Substitutions in a minibinder against an MGH1-like glycoside hydrolase domain protein

The target is a mannosylglycerate hydrolase MGH1-like glycoside hydrolase domain-containing protein from a Candidatus Saccharibacteria bacterium.

Target sequence: MTHHLIKVPTVATLLPLYAGTIDKERAEKLVKLLENQHAFGPAYPAPSVPTNSFWFRPKLYWQGPTWVNINWLIIEGLKQYGFKKHAEALTESTLEMVKKSGCYEYFDPLTGEPAGAANFSWTAALVIDLLKSAKSSR

Starting minibinder sequence: QRRLTFEERREKGRPRVRELAKKYGLDERMVQLVFDYNVRIQMAFGDDFDESMESLEAILKII

In silico complex, binder last:
């Protein structure tokens, strides 16, 4: 039965926020998933799979870790729909992980600890952008 | 037979993405964006193409 365990929705579920083509009611529904600590809302969101998933592995590549590139997309989507406080909170937790540990490929969504490759150029470029946005929004 | 690459899955998936966008009344480019990221993640779990499409449809039902 384990090879047929339900494939839970991945963090791609939140990316309609970035696309910007869903209405506000649907965007609010996705924000509730981001707020839910048992789904996409642990201490260092957004995990690549929900934290309550059988498939969740907090440091294993796409099977649980938080990725800065995904967070950037979600943050842009949150701003686009006017969820300013959610965008600020996710920016803050993302920058906290990078400030603490450096520009890693991905991070444990429960602890904020780094995993994957160090000195990841993707993360460095996105951190610069997030720092500009955080300064502007404060 | 070897597993399809991301690029091969993306190309194979275009007609189904278009079909699902119509079925759920969703913007096709948005569905393609969701597909692209979902398939990358599902590949890490060792899913095949059909499993990836099932996962995509489950996501679209949430949306």
């Amino acid at each position: 039965m384990t090879h047929h365990l339900i494939k839970v929705p991945t963090v791609a579920t939140l990316l309609p926020l970035y696309a910007g083509t869903i209405d506000k009611e649907r965007a609010e529904k996705l924000v509730k998933l981001l707020e839910n600590q048992h789904a996409f809302g642990p201490a260092y969101p957004a995990p690549s799979v929900p934290t309550n998933s059988f498939w969740f592995r907090p440091k294993l590549y796409w099977q649980g870790p938080t990725w800065v590139n995904i967070n950037w997309l979600i943050i842009e989507g949150l701003k686009q729909y006017g969820f300013k406080k959610h965008a600020e909170a996710l920016t803050e937790s993302t920058l906290e992980m990078v400030k603490k540990s450096g520009c890693y490929e991905y991070f444990d969504p429960l602890t904020g600890e780094p995993a994957g490759a160090a000195n990841f150029s993707w993360t460095a470029a996105l951190v610069i952008d997030l720092l500009k946005s955080a300064k502007s929004s404060r | 037979q070897r597993r399809l690459t991301f690029e091969e899955r993306r190309e194979k998936g275009r007609p189904r993405v278009r079909e699902l966008a119509k079925k759920y009344g969703l913007d096709e480019r948005m569905v393609q964006l969701v597909f692209d990221y979902n398939v990358r993640i599902q590949m890490a779990f060792g899913d095949d193409f059909d499993e990836s499409m099932e996962s995509l449809e489950a996501i679209l039902k949430i949306i």

All structures and binding effects described here are computed predictions, not measurements.

The first variant combines Y37L and S55N. In the binder's second helix, Y37 lies against target L15, I70 and L73, while S55, in the third helix, has no lasting contact. Affinity is expected to stay about the same, so the starting design remains the running best. L37 gives up target L73 but adds V11, A12 and W62, and N55 hydrogen bonds to the backbone of target I6 and V8. These gains may be offset by losses, which include the contact between binder A44 and target W62.

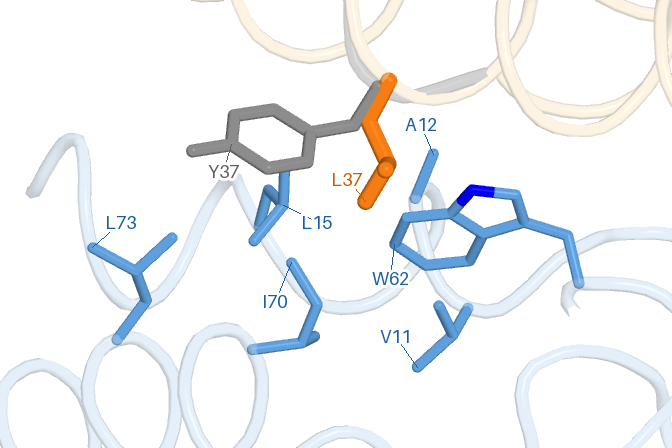
Y37L beside target V11, A12, L15, W62, I70 and L73, with the old side chain in gray, the new one in orange and target residues in blue. In every panel, a dashed line is a polar contact in that particular model; a bond that most other predictions lack is treated as absent in the text.

Next come F45H, E51D and S55A. Only F45, late in the second helix, has steady partners, target V49, W55 and Q63. The variant is expected to reduce affinity sharply. H45 hydrogen bonds to the target Q63 backbone and meets I6 and W62, but leaves V49 and W55, while D51 and A55 stay unengaged. A smaller, more polar ring probably covers this hydrophobic patch poorly.

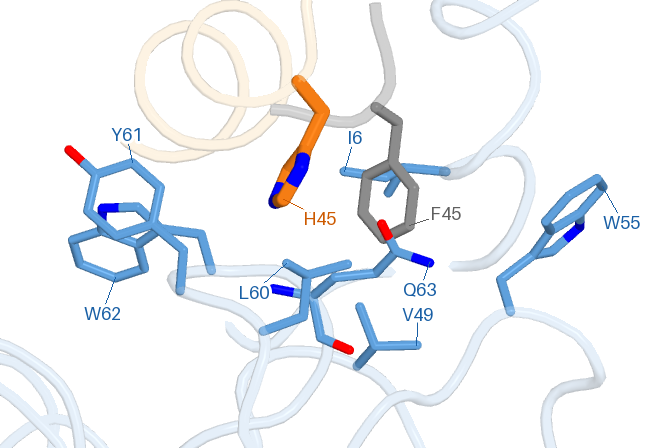
F45H with target I6, V49, W55, W62 and Q63.

A44N and D47R alter an alanine that rests against target Y61 and W62 and a loop aspartate with no regular partner. A large reduction in affinity is expected, and the binder cannot be placed reliably. Asparagine may fit badly beside the aromatic rings, though the charge reversal could also be responsible.

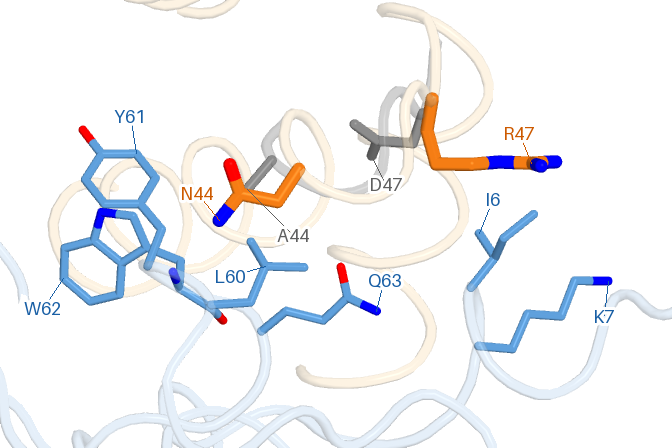
A44N and D47R near target Y61, W62 and Q63.

L33R, Y37E and I41Y run along one face of the second helix. L33 meets target L15, Y37 meets target L15, I70 and L73, and I41 meets target T10 and W62. Together they are expected to reduce affinity greatly, leaving the binding mode uncertain. Two charges and a bulkier ring plausibly disrupt a largely nonpolar contact, but their effects cannot be separated.

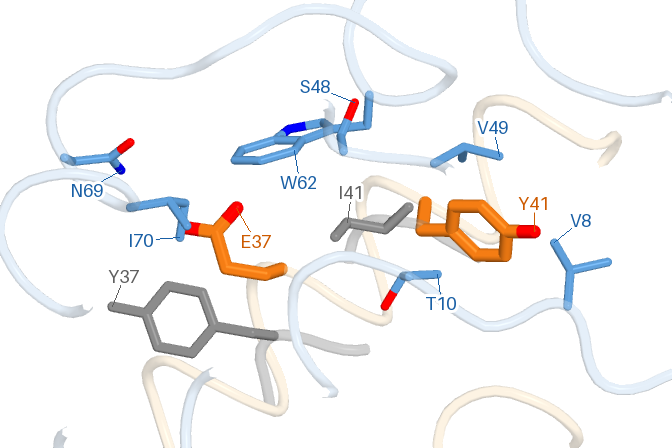
I41Y and Y37E among target T10, V49, W62 and I70.

Y37L and S55N return, now with Q42M. In the starting design, Y37 contacts target L15, I70 and L73, S55 is free, and Q42 only grazes target V8 and T10. This variant is expected to enhance affinity and becomes the running best. L37 and N55 repeat their earlier contacts, and M42 reaches target I6. Since the pair alone made little difference, Q42M accounts for the gain in this background, probably by offering isoleucine a flexible nonpolar partner.

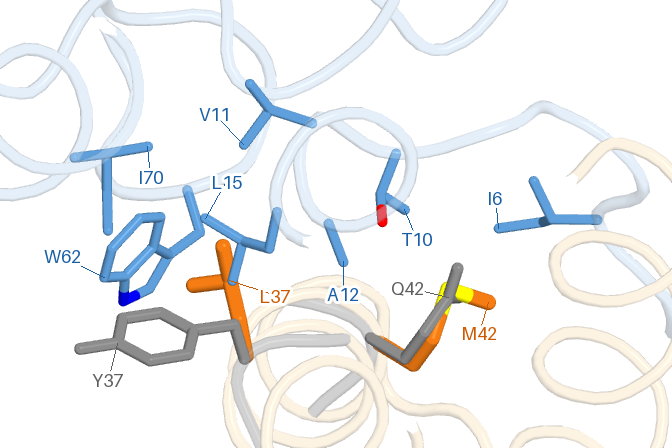
Y37L and Q42M with target I6, V11, A12, L15, W62 and I70.

L26A, L37A and I59V each shorten a side chain. Loop residue L26 has no steady contact, L37 nestles among target V11, A12, L15, W62 and I70, and I59 in the third helix covers target P9 and T13. Affinity is expected to fall steeply. A37 retains only target A12 and V59 only target T13, while A26 remains free. Lost packing is the likely cause, most visibly at position 37.

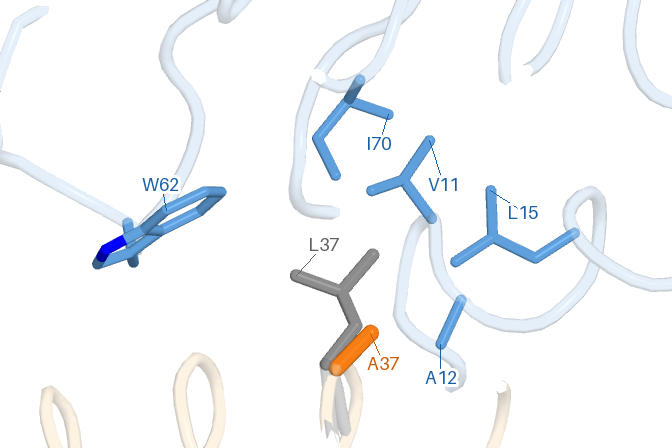
L37A facing target V11, A12, L15, W62 and I70.

The following variant pairs R40D with A44N. R40 brushes target W62, and A44 sits against target Y61 and W62. The pair is expected to reduce affinity substantially. Both new residues keep the old partners, and binder E51 even gains a hydrogen bond to target H3, so the contacts do not explain the loss. A44N is now shared by two unfavorable variants, which casts suspicion on it without isolating it.

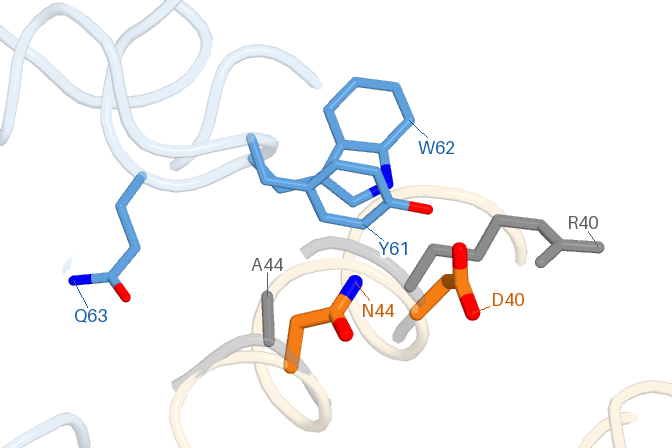
A44N and R40D beside target Y61, W62 and Q63.

L26F and F45Y change the unengaged loop leucine and the phenylalanine that, in the running best, touches target I6, V49, W55 and Q63. Enhanced affinity is expected, and both are carried into the new running best. F26 lies against target R26. Y45 keeps target V49, W55 and Q63 and hydrogen bonds to the backbone of the last two, while the backbone of binder A44 also bonds to target Q63. Tyrosine seems to preserve the ring's packing while adding a polar anchor, although either substitution could supply the gain.

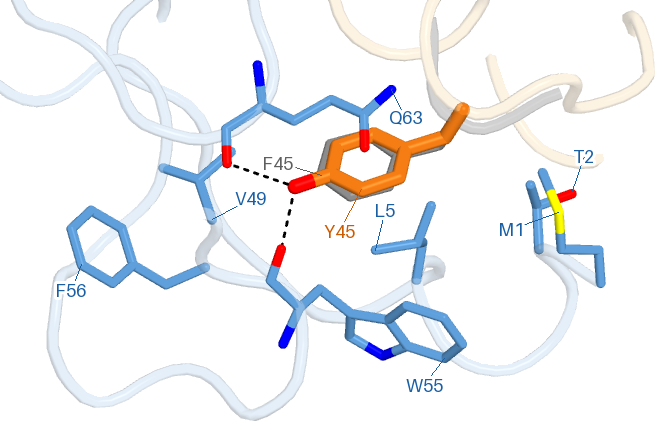
F45Y with target V49, W55, F56 and Q63.

L33W, G46D and I62V are tested together. L33 contacts target L15, loop residue G46 has no stable partner, and I62 in the third helix contacts target P9. The combination is expected to reduce affinity. W33 leaves target L15 for Y18 and A19, V62 shifts to target T13, and D46 just reaches target H3. The new contacts may be poor replacements for the old, or the loop may need glycine's flexibility.

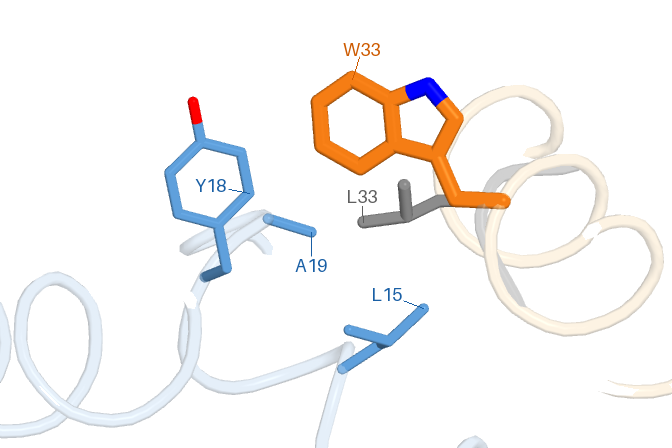
L33W next to target L15, Y18 and A19.

In the third helix, E54V replaces a residue without a steady partner and I62Q replaces the isoleucine beside target P9. No appreciable change in affinity is expected, and the running best stands. V54 skims target L5 and K7, and Q62 only lightly meets target P9 and T13. Close packing at binder position 62 therefore appears dispensable, at least in this pairing.

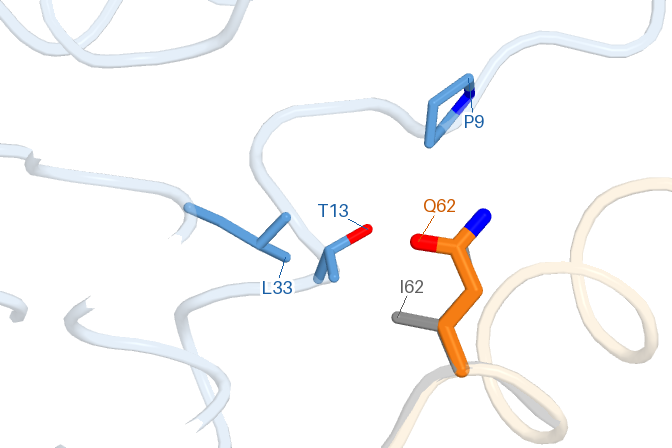
I62Q near target P9, T13 and L33.

F26N comes with A44V. F26 leans on target R26, while A44 touches target Y61 and hydrogen bonds through its backbone to target Q63. Here affinity is expected to drop. N26 forms a hydrogen bond to target R26, and V44 contacts target Y61, W62 and Q63 but lacks the backbone bond. Branched valine may hold the helix away from the target loop, and losing the ring at position 26 may also matter.

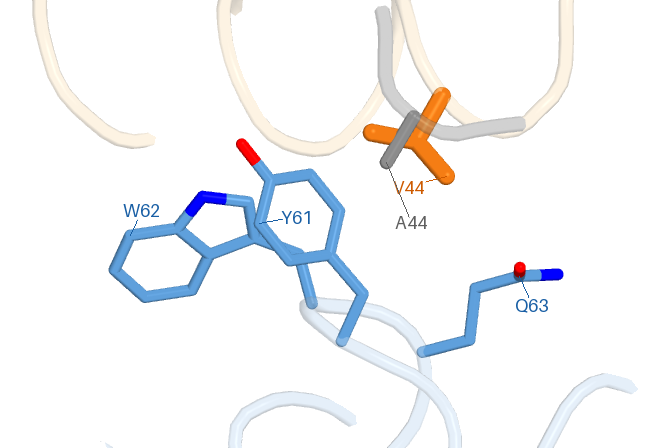
A44V against target Y61, W62 and Q63.

D27S and M30Y lie where the loop enters the second helix. D27 contacts target T21, and M30 spans target P16, A19 and I22. The expected reduction in affinity is large, with no dependable bound arrangement. Rigid tyrosine may not fit where methionine can bend, and serine may change how the helix begins.

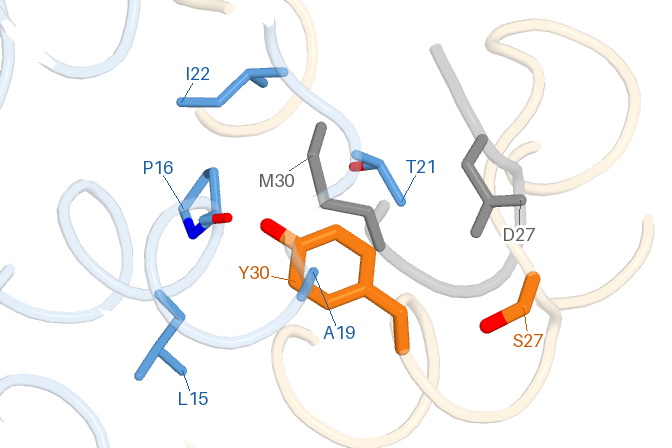
M30Y and D27S with target L15, P16, A19, T21 and I22.

V34E and L37M affect adjacent turns of the second helix. V34 sits over target A12 and P16, and L37 among target V11, A12, L15, W62 and I70. The variant is expected to reduce affinity severely, and its position on the target is unresolved. Methionine is a fairly conservative replacement, so burying glutamate against alanine and proline is the more plausible problem.

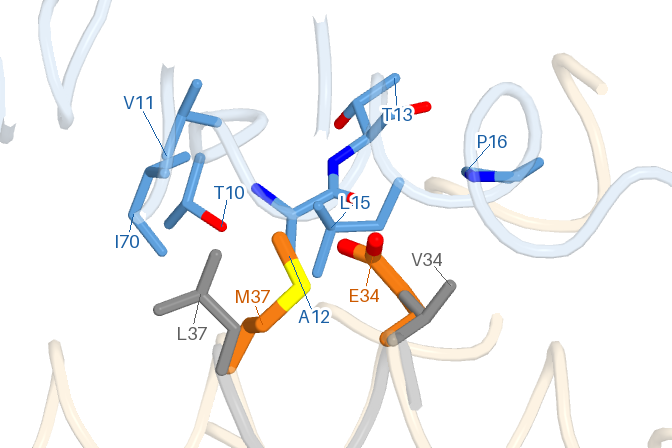
L37M and V34E, laid onto the pose of the running best, with target V11, A12, L15, P16 and I70.

Another variant carries Y45E, E51D and I63T. Y45 packs and hydrogen bonds at the target's V49, W55 and Q63 patch, and E51 grazes target H3. The terminal I63 touches target P16 and bonds through its backbone to target R26. Much lower affinity is expected, and no trustworthy complex emerges. Exchanging the aromatic ring for a charge is a likely cause, though threonine also removes nonpolar surface at the binder's end.

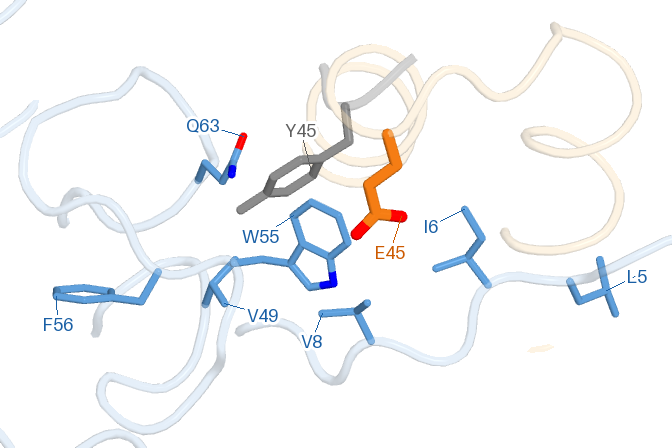
Y45E amid target V49, W55, F56 and Q63.

L33A, R40T and E54R replace the leucine against target L15, the arginine at the edge of target W62 and a free glutamate. These are expected to reduce affinity markedly. A33 hardly reaches target L15, T40 settles against target W62, and R54 finds no partner. Farther along the helix, binder A44 and Y45 lose their hydrogen bonds to the target, suggesting that the substitutions subtly shift how the helix sits.

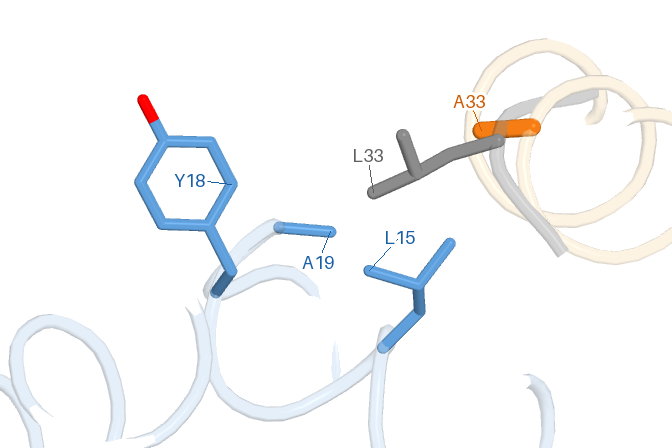
L33A opposite target L15, Y18 and A19.

A44L, Y45R and E51L are then combined. A44 contacts target Y61 and Q63, Y45 engages target V49, W55 and Q63, and E51 lightly touches target H3. Affinity is expected to decline sharply. L44 meets target Y61 and W62, L51 meets target I6, and R45 keeps target W55 and Q63 but loses V49. The hydrogen bonds from binder positions 44 and 45 disappear, and the added nonpolar contacts apparently cannot compensate.

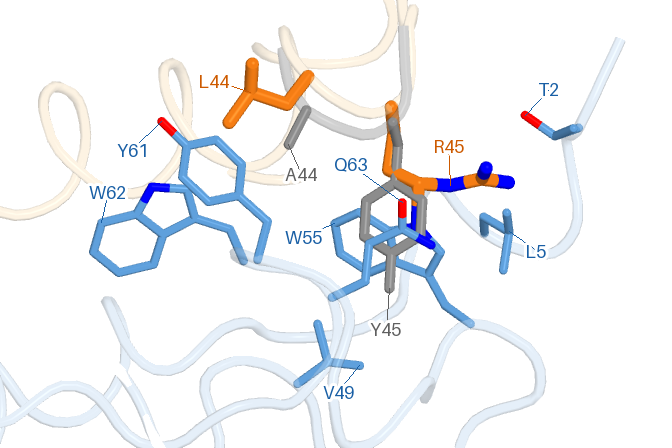
Y45R and A44L with target V49, W55, Y61, W62 and Q63.

L37Q and I41V change the leucine among target V11, A12, L15, W62 and I70 and the isoleucine against target T10 and W62. Affinity is expected to be essentially unchanged, so neither is kept. Both new residues retain their partners, although the hydrogen bonds from binder N38 to target T10 and from binder A44 to target Q63 are lost. Neutral glutamine seems able to fill leucine's space despite its polarity.

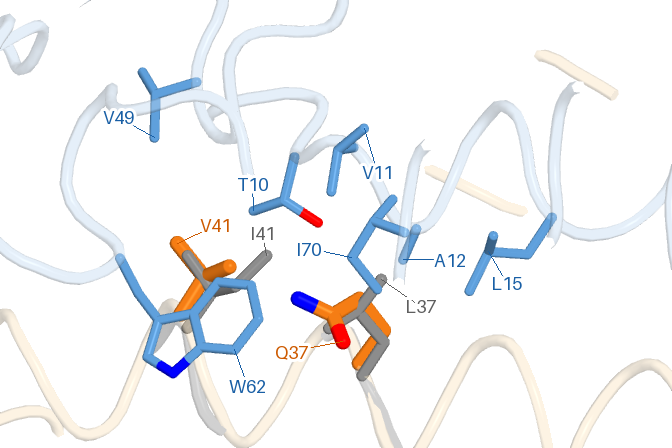
L37Q and I41V among target T10, V11, A12, L15, W62 and I70.

The best design overall carries L26F, Y37L, Q42M, F45Y and S55N. It is expected to enhance affinity greatly over the start, and its interface is predicted with confidence.

Final sequence: QRRLTFEERREKGRPRVRELAKKYGFDERMVQLVFDLNVRIMMAYGDDFDESMENLEAILKII

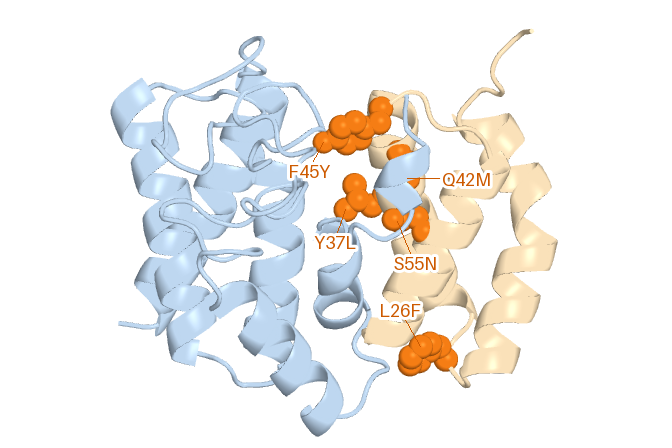
The whole final complex, with the target in pale blue, the binder in pale orange and side chains that differ from the start as orange spheres.

The predictions favor a binder whose second helix lays mostly nonpolar side chains along the target. Binder M30, L33 and V34 cover target L15, P16, A19 and their neighbors, while L37 and I41 cover the surface around target T10, A12, W62 and I70. Position 37 seems to need enough volume more than strict hydrophobicity, since tyrosine, leucine and glutamine all appear without a net penalty. Position 45 favors a large aromatic ring at target V49 and W55, with tyrosine adding backbone hydrogen bonds, and position 44 is best left as alanine. Methionine is favored at position 42, although its contact with target I6 does not persist in the final model.

Around this core, binder F26 and D27 meet target R26 and T21, N38 and N55 hydrogen bond to target T10 and the V8 backbone, and I59 and I63 cover target P9, T13 and P16. Binder positions 54 and 62 look more permissive. The predictions disfavor variants with charges at binder positions 33, 34, 37 or 45, alanine at 33 or 37, large rings at 30 or 33, or anything bigger than alanine at 44. Each of these was tested alongside other substitutions, so the patterns are firmer than the blame on any one residue.